# Nanobody mutations at the surface of a bacterial peptidase M4 domain protein

## Sequences and site

Target, a bacterial peptidase M4 C-terminal domain-containing protein: MNRGALKGPFFYGRRKPLPRNGGVHTNSGIVNKAAYLLSQGGTHYGVSVTGIGRDKMGNIFYRALAYYLTPTANFSQLRAACVQAAADLYGSTSQEVNAVKQAFNAVGVY

Starting binder, a nanobody (VHH): QVQLQESGGGLVQPGGSLRLSCAASGTGSLGFLMGWYRQAPGKERELVASIFGDDGAFYAESVEGRFTISRDNVKNTLYLQMNSLKPEDTAMYYCRDFSTFSWGQGTQVTVSS

Here is the predicted structure of the unmutated complex.
């Protein structure tokens, strides 16, 4: 039985900035683009995304991965996990929840 | 499709160190969002560390300060440096690529005196 609410109110990892290593190849896949848009904002295929910054983007994704995403997840389940994570961290009616939805809309994940 | 292979596990005493590697092979490369998970016997897999390209790394509270995730994009390899190991770190360790949701096959870490 999966009980997301059993994971406690706000147990999440702590962000540590990495030294920039000058990566030669970056993956430009759907998750990468959604995370970028969520962090920096922008318009992608006519969908505008309000950027919320690297720290909030990372907190949302970490909580989603740690507490809500199952081993057999797909992209739609990742979206749902990130929406729930943002709601846990910032409130269900927050700008952060809205930005998560915008970012995934922009990359075609509903 | 990326294939992931973990290595570097083994038996180590409490307080010891190990460095795990996760190599991407075939025609794929490591994704932007990667994570290390672990699964102890009888438990569900849990995330212990994640890395977001060059933007940062995140850690579970149980491993913060002891584990360091890193990547080498030239070698196409993800690493987990594990220091100050405790018996409760005993688990099968898996890397995961969230661009494809692929898993590696796992590498066993056993911490016991």
């Amino acid at each position: 039985m999966n009980r997301g609410a059993l994971k406690g109110p706000f147990f999440y990892g702590r962000r540590k900035p990495l030294p920039r290593n000058g990566g030669v190849h970056t993956n430009s896949g759907i998750v990468n683009k959604a995370a970028y848009l969520l962090s920096q904002g922008g318009t992608h295929y006519g969908v505008s995304v309000t950027g919320i910054g690297r720290d909030k983007m990372g907190n949302i994704f970490y909580r989603a991965l740690a507490y809500y995403l199952t081993p057999t997840a797909n992209f739609s389940q990742l979206r749902a996990a990130c929406v729930q994570a943002a709601a846990d961290l910032y409130g269900s009616t927050s700008q952060e929840v809205n930005a998560v939805k915008q970012a995934f809309n922009a990359v075609g994940v509903y | 499709q990326v294939q992931l292979q973990e290595s570097g596990g083994g038996l180590v005493q409490p307080g010891g160190s190990l460095r795990l590697s996760c190599a991407a092979s075939g025609t794929g490369s490591l994704g932007f969002l990667m994570g290390w998970y672990r699964q102890a016997p009888g438990k569900e897999r849990e995330l212990v560390a994640s890395i977001f390209g060059d933007d940062g790394a995140f850690y579970a509270e149980s491993v913060e300060g002891r584990f360091t995730i890193s990547r080498d994009n030239v070698k196409n390899t993800l690493y987990l440096q594990m220091n100050s190991l405790k018996p409760e770190d005993t688990a099968m360790y898996y890397c995961r690529d969230f661009s494809t949701f692929s898993w590696g096959q796992g590498t066993q870490v056993t911490v016991s005196s």

The site centres on a helical stretch of the target from Arg54 to Ala66 and the loop that follows, extending to Phe75 and Leu78. Target Val31 and Asn32 lie alongside. The binder meets this surface with all three CDR loops and several framework residues.

All structures and binding effects here are computed predictions, not measurements. Numbering is sequential along each chain, with no antibody scheme applied. Each step mutates the binder and is compared with the parent, the best design so far.

## CDR2 and CDR1 along the target helices

Step 1 combines p.Ala57Ile and p.Phe58Pro in CDR2, and the pair is predicted to be harmful to binding. In the parent, binder Ala57 grazes target Arg14 and Arg15, while binder Phe58 rests on target Gly58 and Tyr62. The variant has no reliable pose. Proline may distort the strand, or isoleucine may crowd the arginines. The starting design remains the parent.

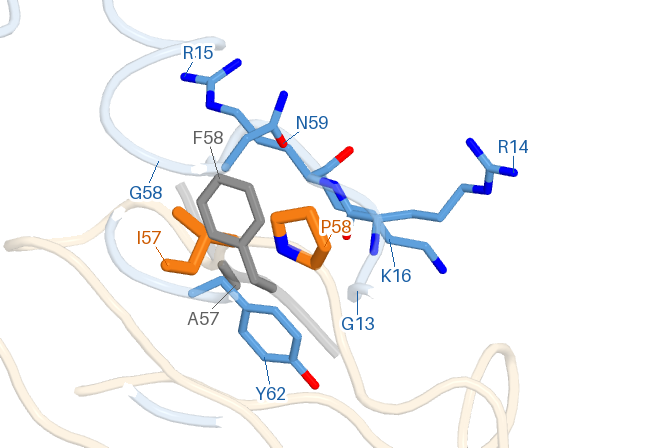
The p.Phe58Pro and p.Ala57Ile variant is laid onto the parent's pose near target Arg14, Arg15, Gly58 and Tyr62, with old side chains gray, new ones orange and target residues blue. Here and below, any dashes link polar atoms that lie close in one sampled model; the text goes by what most predictions agree on, which may be fewer bonds.

In step 2, p.Gly56Tyr in CDR2 and p.Thr100Asn in CDR3 are predicted to make the nanobody bind much better. Binder Gly56 only brushes target Arg15 and Lys16. In a shifted pose, the tyrosine lies against target Leu6, Phe10 and Arg54, and hydrogen-bonds to target Asp55 and the Arg54 backbone. Binder Phe101 also gains contact with target Leu69. Position 100 makes no lasting contact with either residue, which points to the tyrosine, although this step does not separate the mutations. Both enter the parent.

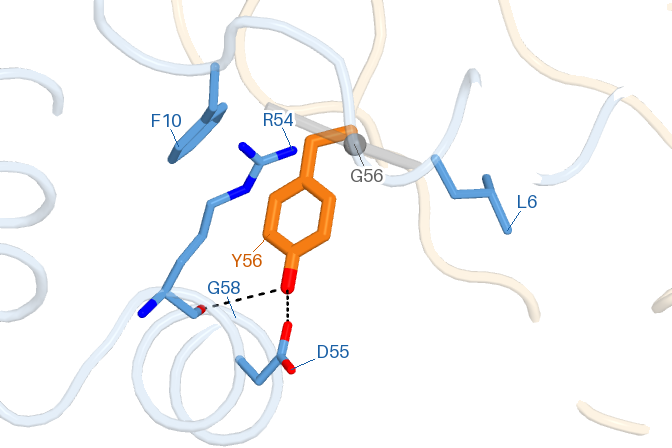
The p.Gly56Tyr site is shown with target Leu6, Phe10, Arg54 and Asp55, the old binder laid onto the new pose.

If p.Phe32Gly is made in CDR1 (step 3), the binder is expected to bind much worse. The phenylalanine sits against target Asn32, whereas glycine hardly reaches target Ser28 and Asn32. The pose moves, and binder Tyr56 loses its bond to the target Arg54 backbone. The ring plausibly steadies the binder, and glycine may also loosen the loop. The parent is kept.

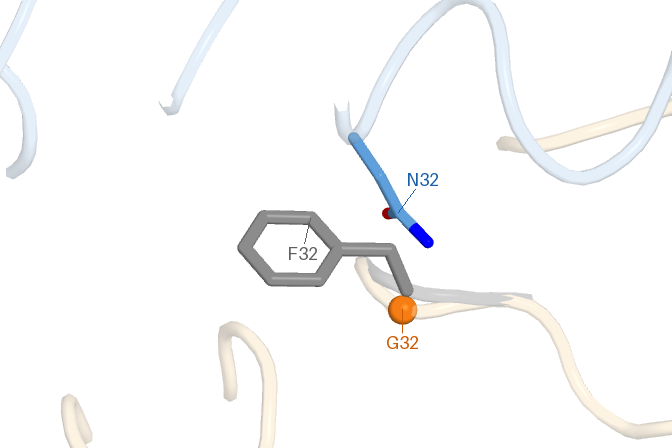
The p.Phe32Gly site is shown beside target Asn32, the old binder laid onto the new pose.

Step 4 pairs p.Gly28Ser in CDR1 with p.Phe58Pro, a combination computed to be very harmful to binding. Binder position 28 has no stable contact before or after. The proline keeps target Tyr62 but loses target Gly58. As the pose shifts, binder Tyr56 moves onto Gly58 and gives up its interactions with target Arg54 and Asp55. Proline is the likelier cause, but it is not isolated. Neither mutation is retained.

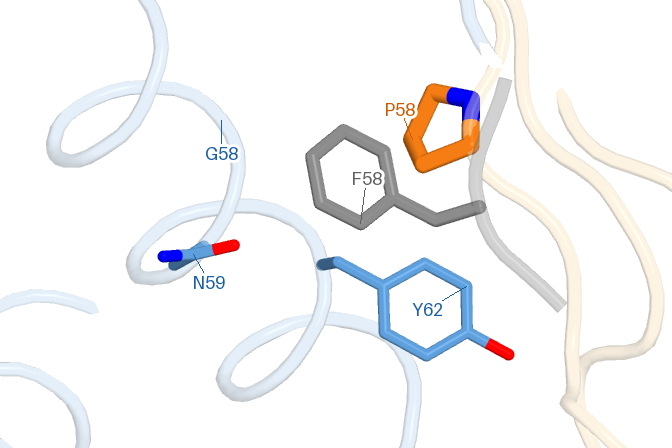
The p.Phe58Pro site is shown with target Gly58, Asn59 and Tyr62.

In step 5, p.Leu33Phe in CDR1 makes predicted binding much weaker. The leucine contacts target Val31 and Leu65, and phenylalanine keeps these while adding target Phe61. The contacts therefore do not explain the loss, though a rigid ring may fit this hydrophobic patch less comfortably. Leucine stays.

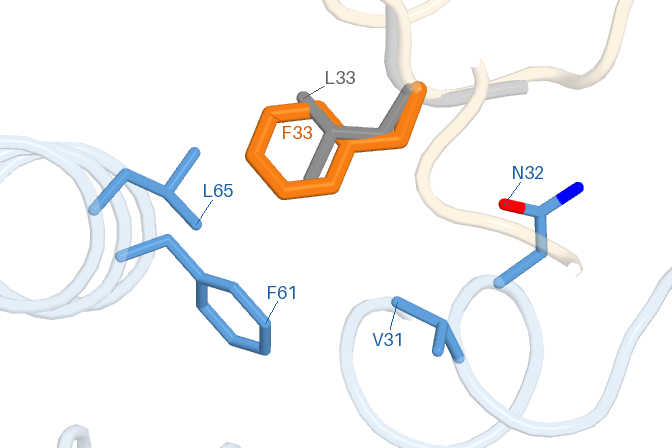
The p.Leu33Phe site is shown with target Val31, Phe61 and Leu65, the old binder laid onto the new pose.

## The hydrophobic surfaces under CDR3 and CDR2

If p.Tyr59Val in CDR2 and p.Phe101Tyr in CDR3 are made together (step 6), the binder is expected to bind far worse. Binder Tyr59 only skims target Tyr62, but binder Phe101 nestles among target Leu69, Ala73, Asn74, Phe75 and Leu78. No dependable pose emerges for the variant. An added hydroxyl could be costly in this largely nonpolar pocket, although the valine may contribute. The parent is unchanged.

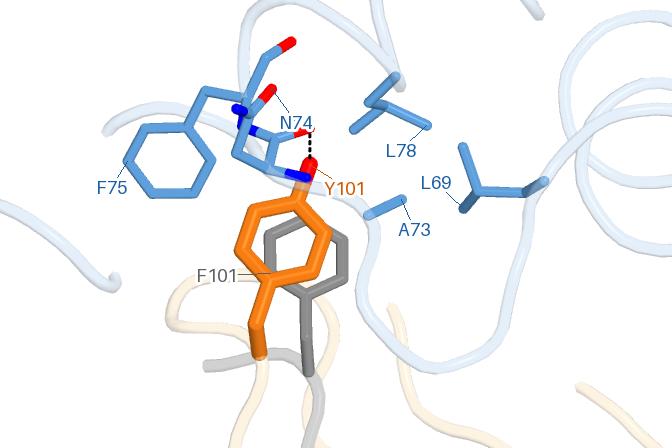
The p.Phe101Tyr site is shown with target Leu69, Ala73, Asn74, Phe75 and Leu78.

For binding to the target, p.Phe98Leu in CDR3 (step 7) is predicted to be strongly detrimental. The phenylalanine spans target Leu65 and Leu69. Leucine reaches only Leu65, and the pose shifts. Hydrophobic character alone seems insufficient here, with the length of the ring needed to cover the patch. Phenylalanine is kept.

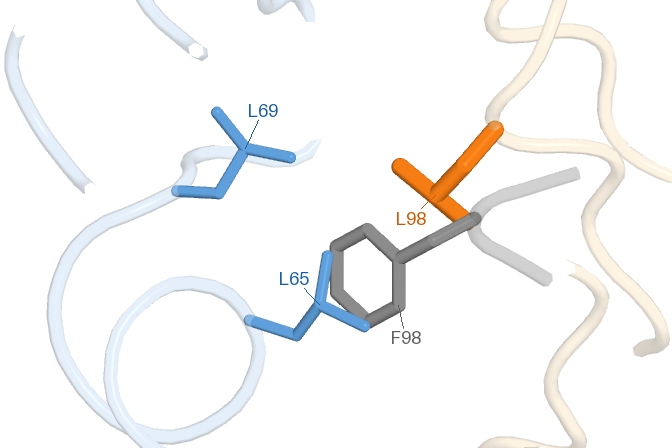
The p.Phe98Leu site is shown with target Leu65 and Leu69.

In step 8, p.Phe52Ile in CDR2 makes the modelled binder bind much worse. Isoleucine preserves the contacts with target Met57 and Phe61 but loses target Phe10. In the altered pose, binder Phe32 gains target Ala35, but binder Phe101 leaves target Leu69. Binder Tyr37 and Tyr56 also lose their hydrogen bonds to the backbone of target Leu65 and Arg54, respectively. These scattered changes suggest that the ring helps seat the whole binder, and the mutation is dropped.

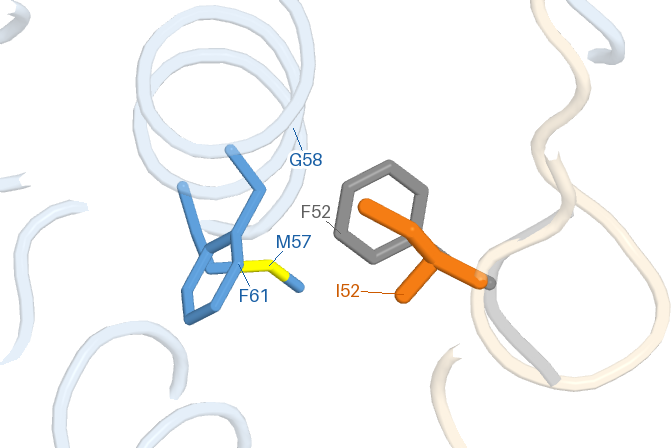
The p.Phe52Ile site is shown with target Met57, Gly58 and Phe61, the old binder laid onto the new pose.

If p.Tyr59Lys and p.Phe101Leu are introduced (step 9), binding is expected to be far weaker. The lysine, like the tyrosine, scarcely meets target Tyr62. The leucine retains target Asn74 and Phe75 but loses target Leu69, Ala73 and Leu78, and the pose moves. An underfilled pocket is a reasonable explanation, though an effect of the lysine cannot be excluded. The parent stands.

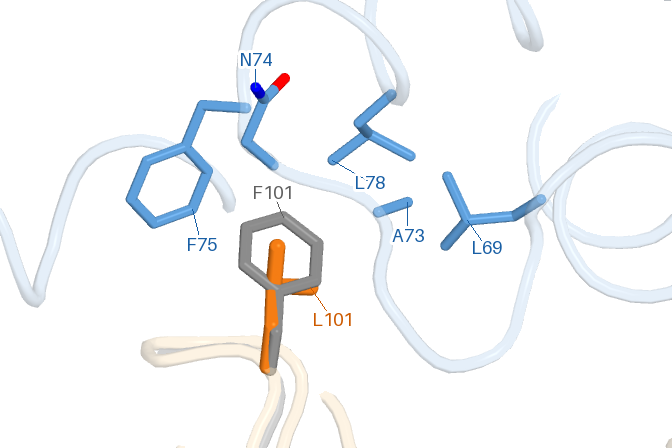
The p.Phe101Leu site is shown with target Leu69, Ala73, Asn74, Phe75 and Leu78.

## The CDR2 tip and the charged rim

For binding to the target, p.Asp54Lys in CDR2 (step 10) is predicted to be beneficial. The aspartate makes glancing contact with target Arg14, whereas the lysine has no persistent partner and the pose shifts. The contacts do not account for the gain, and simple charge pairing with arginine would favor aspartate. This variant becomes the parent.

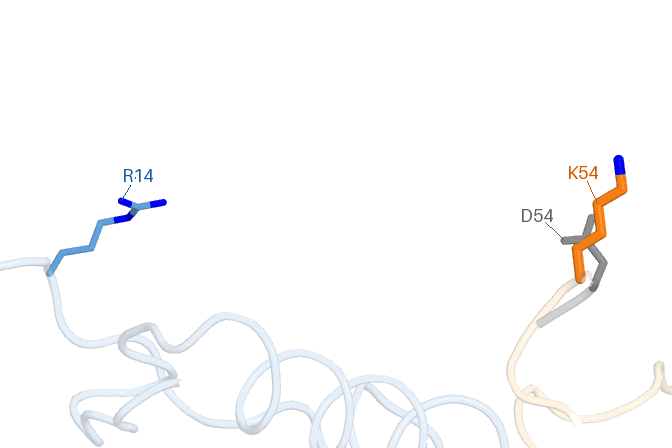
The p.Asp54Lys site is shown near target Arg14.

In step 11, the reversion p.Tyr56Gly is computed to make the nanobody bind much worse. The tyrosine lies on target Arg54 and hydrogen-bonds to its backbone and to target Asp55, while glycine holds no steady contact. This isolates position 56 and supports the tyrosine as the main source of the gain in step 2. A ring with a polar tip appears well suited to the long arginine side chain and the nearby hydrogen-bond partners. Tyrosine remains.

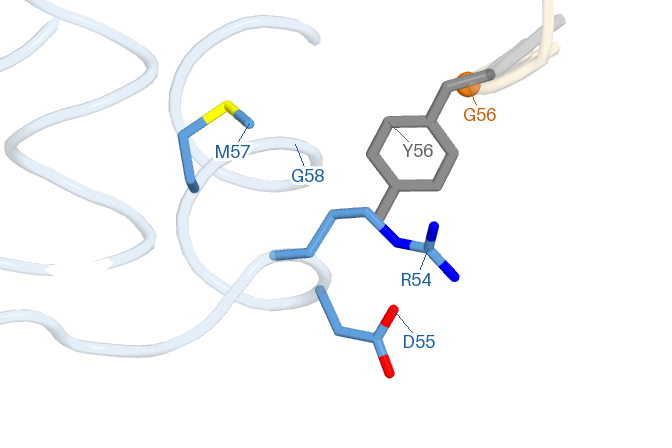
The p.Tyr56Gly site is shown with target Arg54, Asp55, Met57 and Gly58.

## Ring positions across the three loops

If p.Phe101Ala is made (step 12), the binder is expected to bind far worse. A methyl group replaces the ring that fills the pocket lined by target Leu69, Ala73, Asn74, Phe75 and Leu78, and no credible pose is found. As a lone mutation, it supports the inference that this pocket needs filling. It is not adopted.

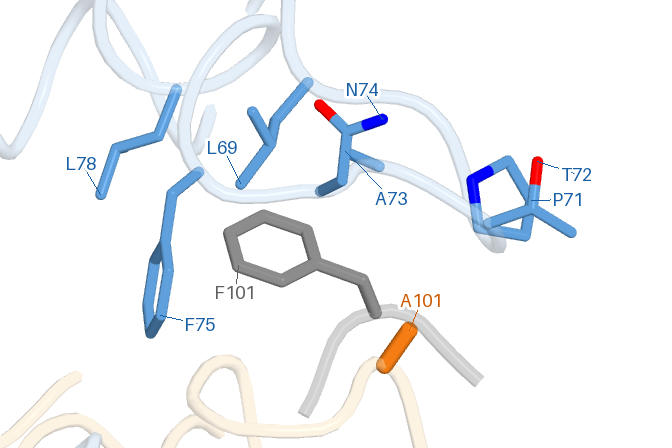
The p.Phe101Ala site is shown with target Leu69, Ala73, Asn74, Phe75 and Leu78.

Step 13 combines p.Phe32Tyr and p.Phe58Pro, together predicted to be very harmful to binding. The tyrosine keeps target Asn32 and adds target Val31. The proline keeps target Tyr62 but loses target Gly58 and Asn59. The pose shifts, and binder Tyr56 trades its bond to target Asp55 for contact with Gly58. Proline again accompanies a loss, but the tyrosine's share is unknown. The parent is retained.

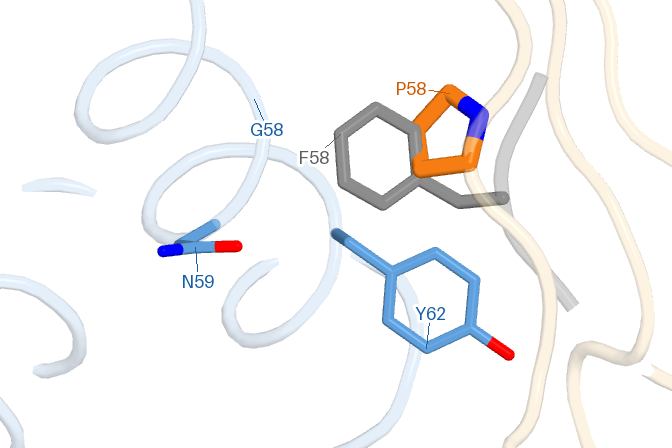
The p.Phe58Pro site is shown beside target Gly58, Asn59 and Tyr62.

In step 14, p.Phe52Val and p.Tyr56Phe make predicted binding much weaker. Valine offers less surface than the ring covering target Met57, Gly58 and Phe61. Phenylalanine at binder position 56 lacks the hydroxyl available for hydrogen bonding near target Arg54 and Asp55. The variant cannot be placed with confidence, and either mutation could be responsible. Both are discarded.

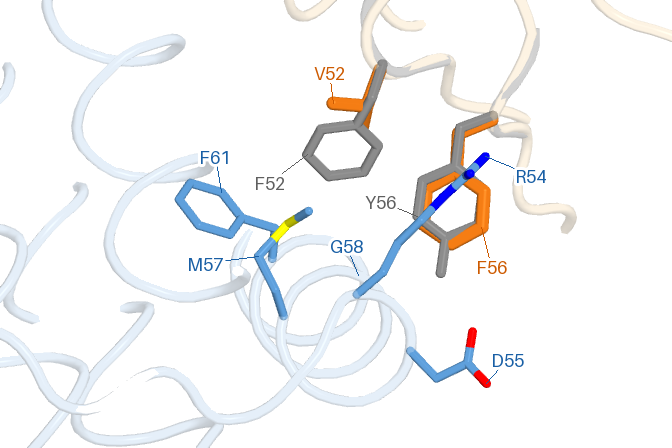
The p.Tyr56Phe and p.Phe52Val variant is laid onto the parent's pose near target Arg54, Asp55, Met57 and Phe61.

If p.Phe58Leu is made (step 15), the binder is expected to bind better. Leucine keeps target Gly58 and Tyr62 and releases target Asn59. Binder Tyr56 gains Gly58 and loses its bond to target Asp55, so that bond appears dispensable. The same exchange occurs in steps 4 and 13, so it cannot alone explain the gain. Leucine may fit the helix surface more easily than the ring while still covering Gly58, which proline does not. It enters the parent.

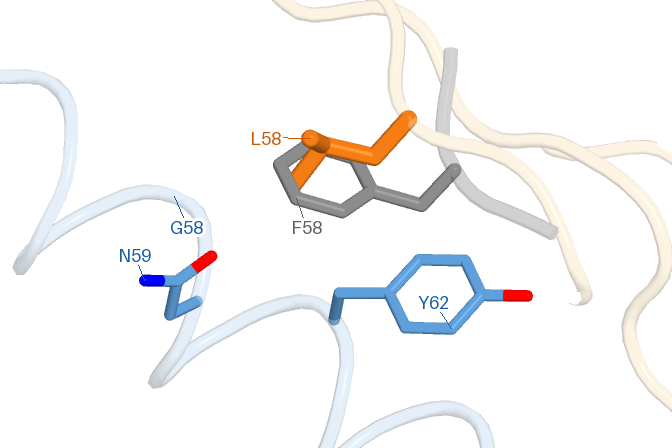
The p.Phe58Leu site is shown with target Gly58, Asn59 and Tyr62.

For binding to the target, p.Phe52Tyr with p.Phe101Tyr (step 16) is predicted to be strongly harmful. Each adds a hydroxyl to a ring in mostly nonpolar surroundings, the first at target Met57, Gly58 and Phe61, the second in the pocket by target Leu69, Phe75 and Leu78. No trustworthy pose results. Burying an unpaired hydroxyl at either site could explain this. The parent is kept.

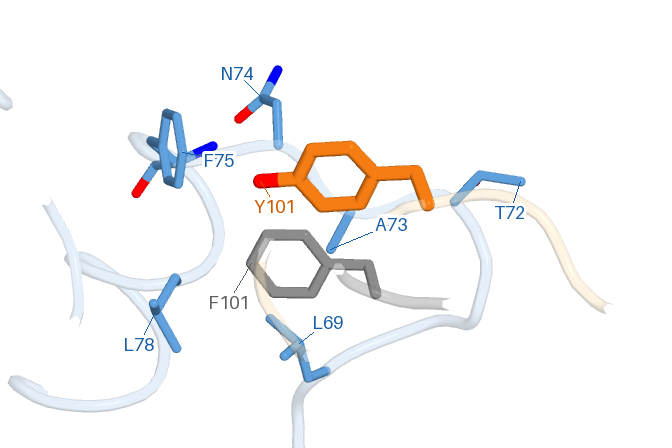
The p.Phe101Tyr site is shown among target Leu69, Thr72, Ala73, Asn74, Phe75 and Leu78.

## The resulting complex

The best design overall comes from step 15 and carries p.Asp54Lys, p.Gly56Tyr, p.Phe58Leu and p.Thr100Asn. It is predicted to bind far better than the starting design, with a confidently modelled interface.

Its sequence is: QVQLQESGGGLVQPGGSLRLSCAASGTGSLGFLMGWYRQAPGKERELVASIFGKDYALYAESVEGRFTISRDNVKNTLYLQMNSLKPEDTAMYYCRDFSNFSWGQGTQVTVSS

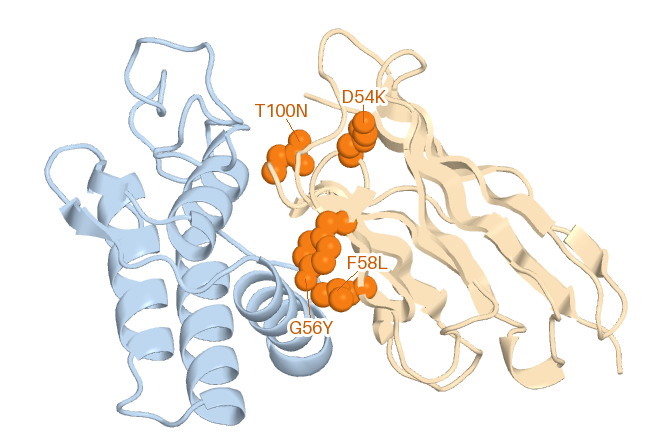
The whole final complex is shown with the target pale blue, the binder pale orange and the side chains that differ from the start as orange spheres.

## What the target wants from a binder

The predictions favor closely fitted hydrophobic side chains with hydrogen bonds to the target backbone. Binder Phe101 fills the pocket by target Leu69, Phe75 and Leu78, Phe98 bridges target Leu65 and Leu69, Phe52 covers target Met57 and Phe61, and Phe32 rests on target Phe11 and Asn32. Binder position 56 favors tyrosine against target Arg54. Leucine is preferred to phenylalanine at binder position 33, by target Val31 and Leu65, and at position 58, by target Gly58 and Tyr62. Lysine is favored over aspartate at binder position 54, for unclear reasons.

Other contacts are present but untested. Binder Leu47 and Ser50 meet target Tyr62, and binder Ala60 bonds to it through the backbone. Binder Tyr37, Arg96 and Trp103 hydrogen-bond to the target backbone at Leu65, Thr70 and Pro71.

The predictions argue against shrinking the rings at binder positions 32, 52, 56, 98 and 101. Proline at 58 and tyrosine at 52 or 101 also look unfavorable, although each appears only alongside another mutation.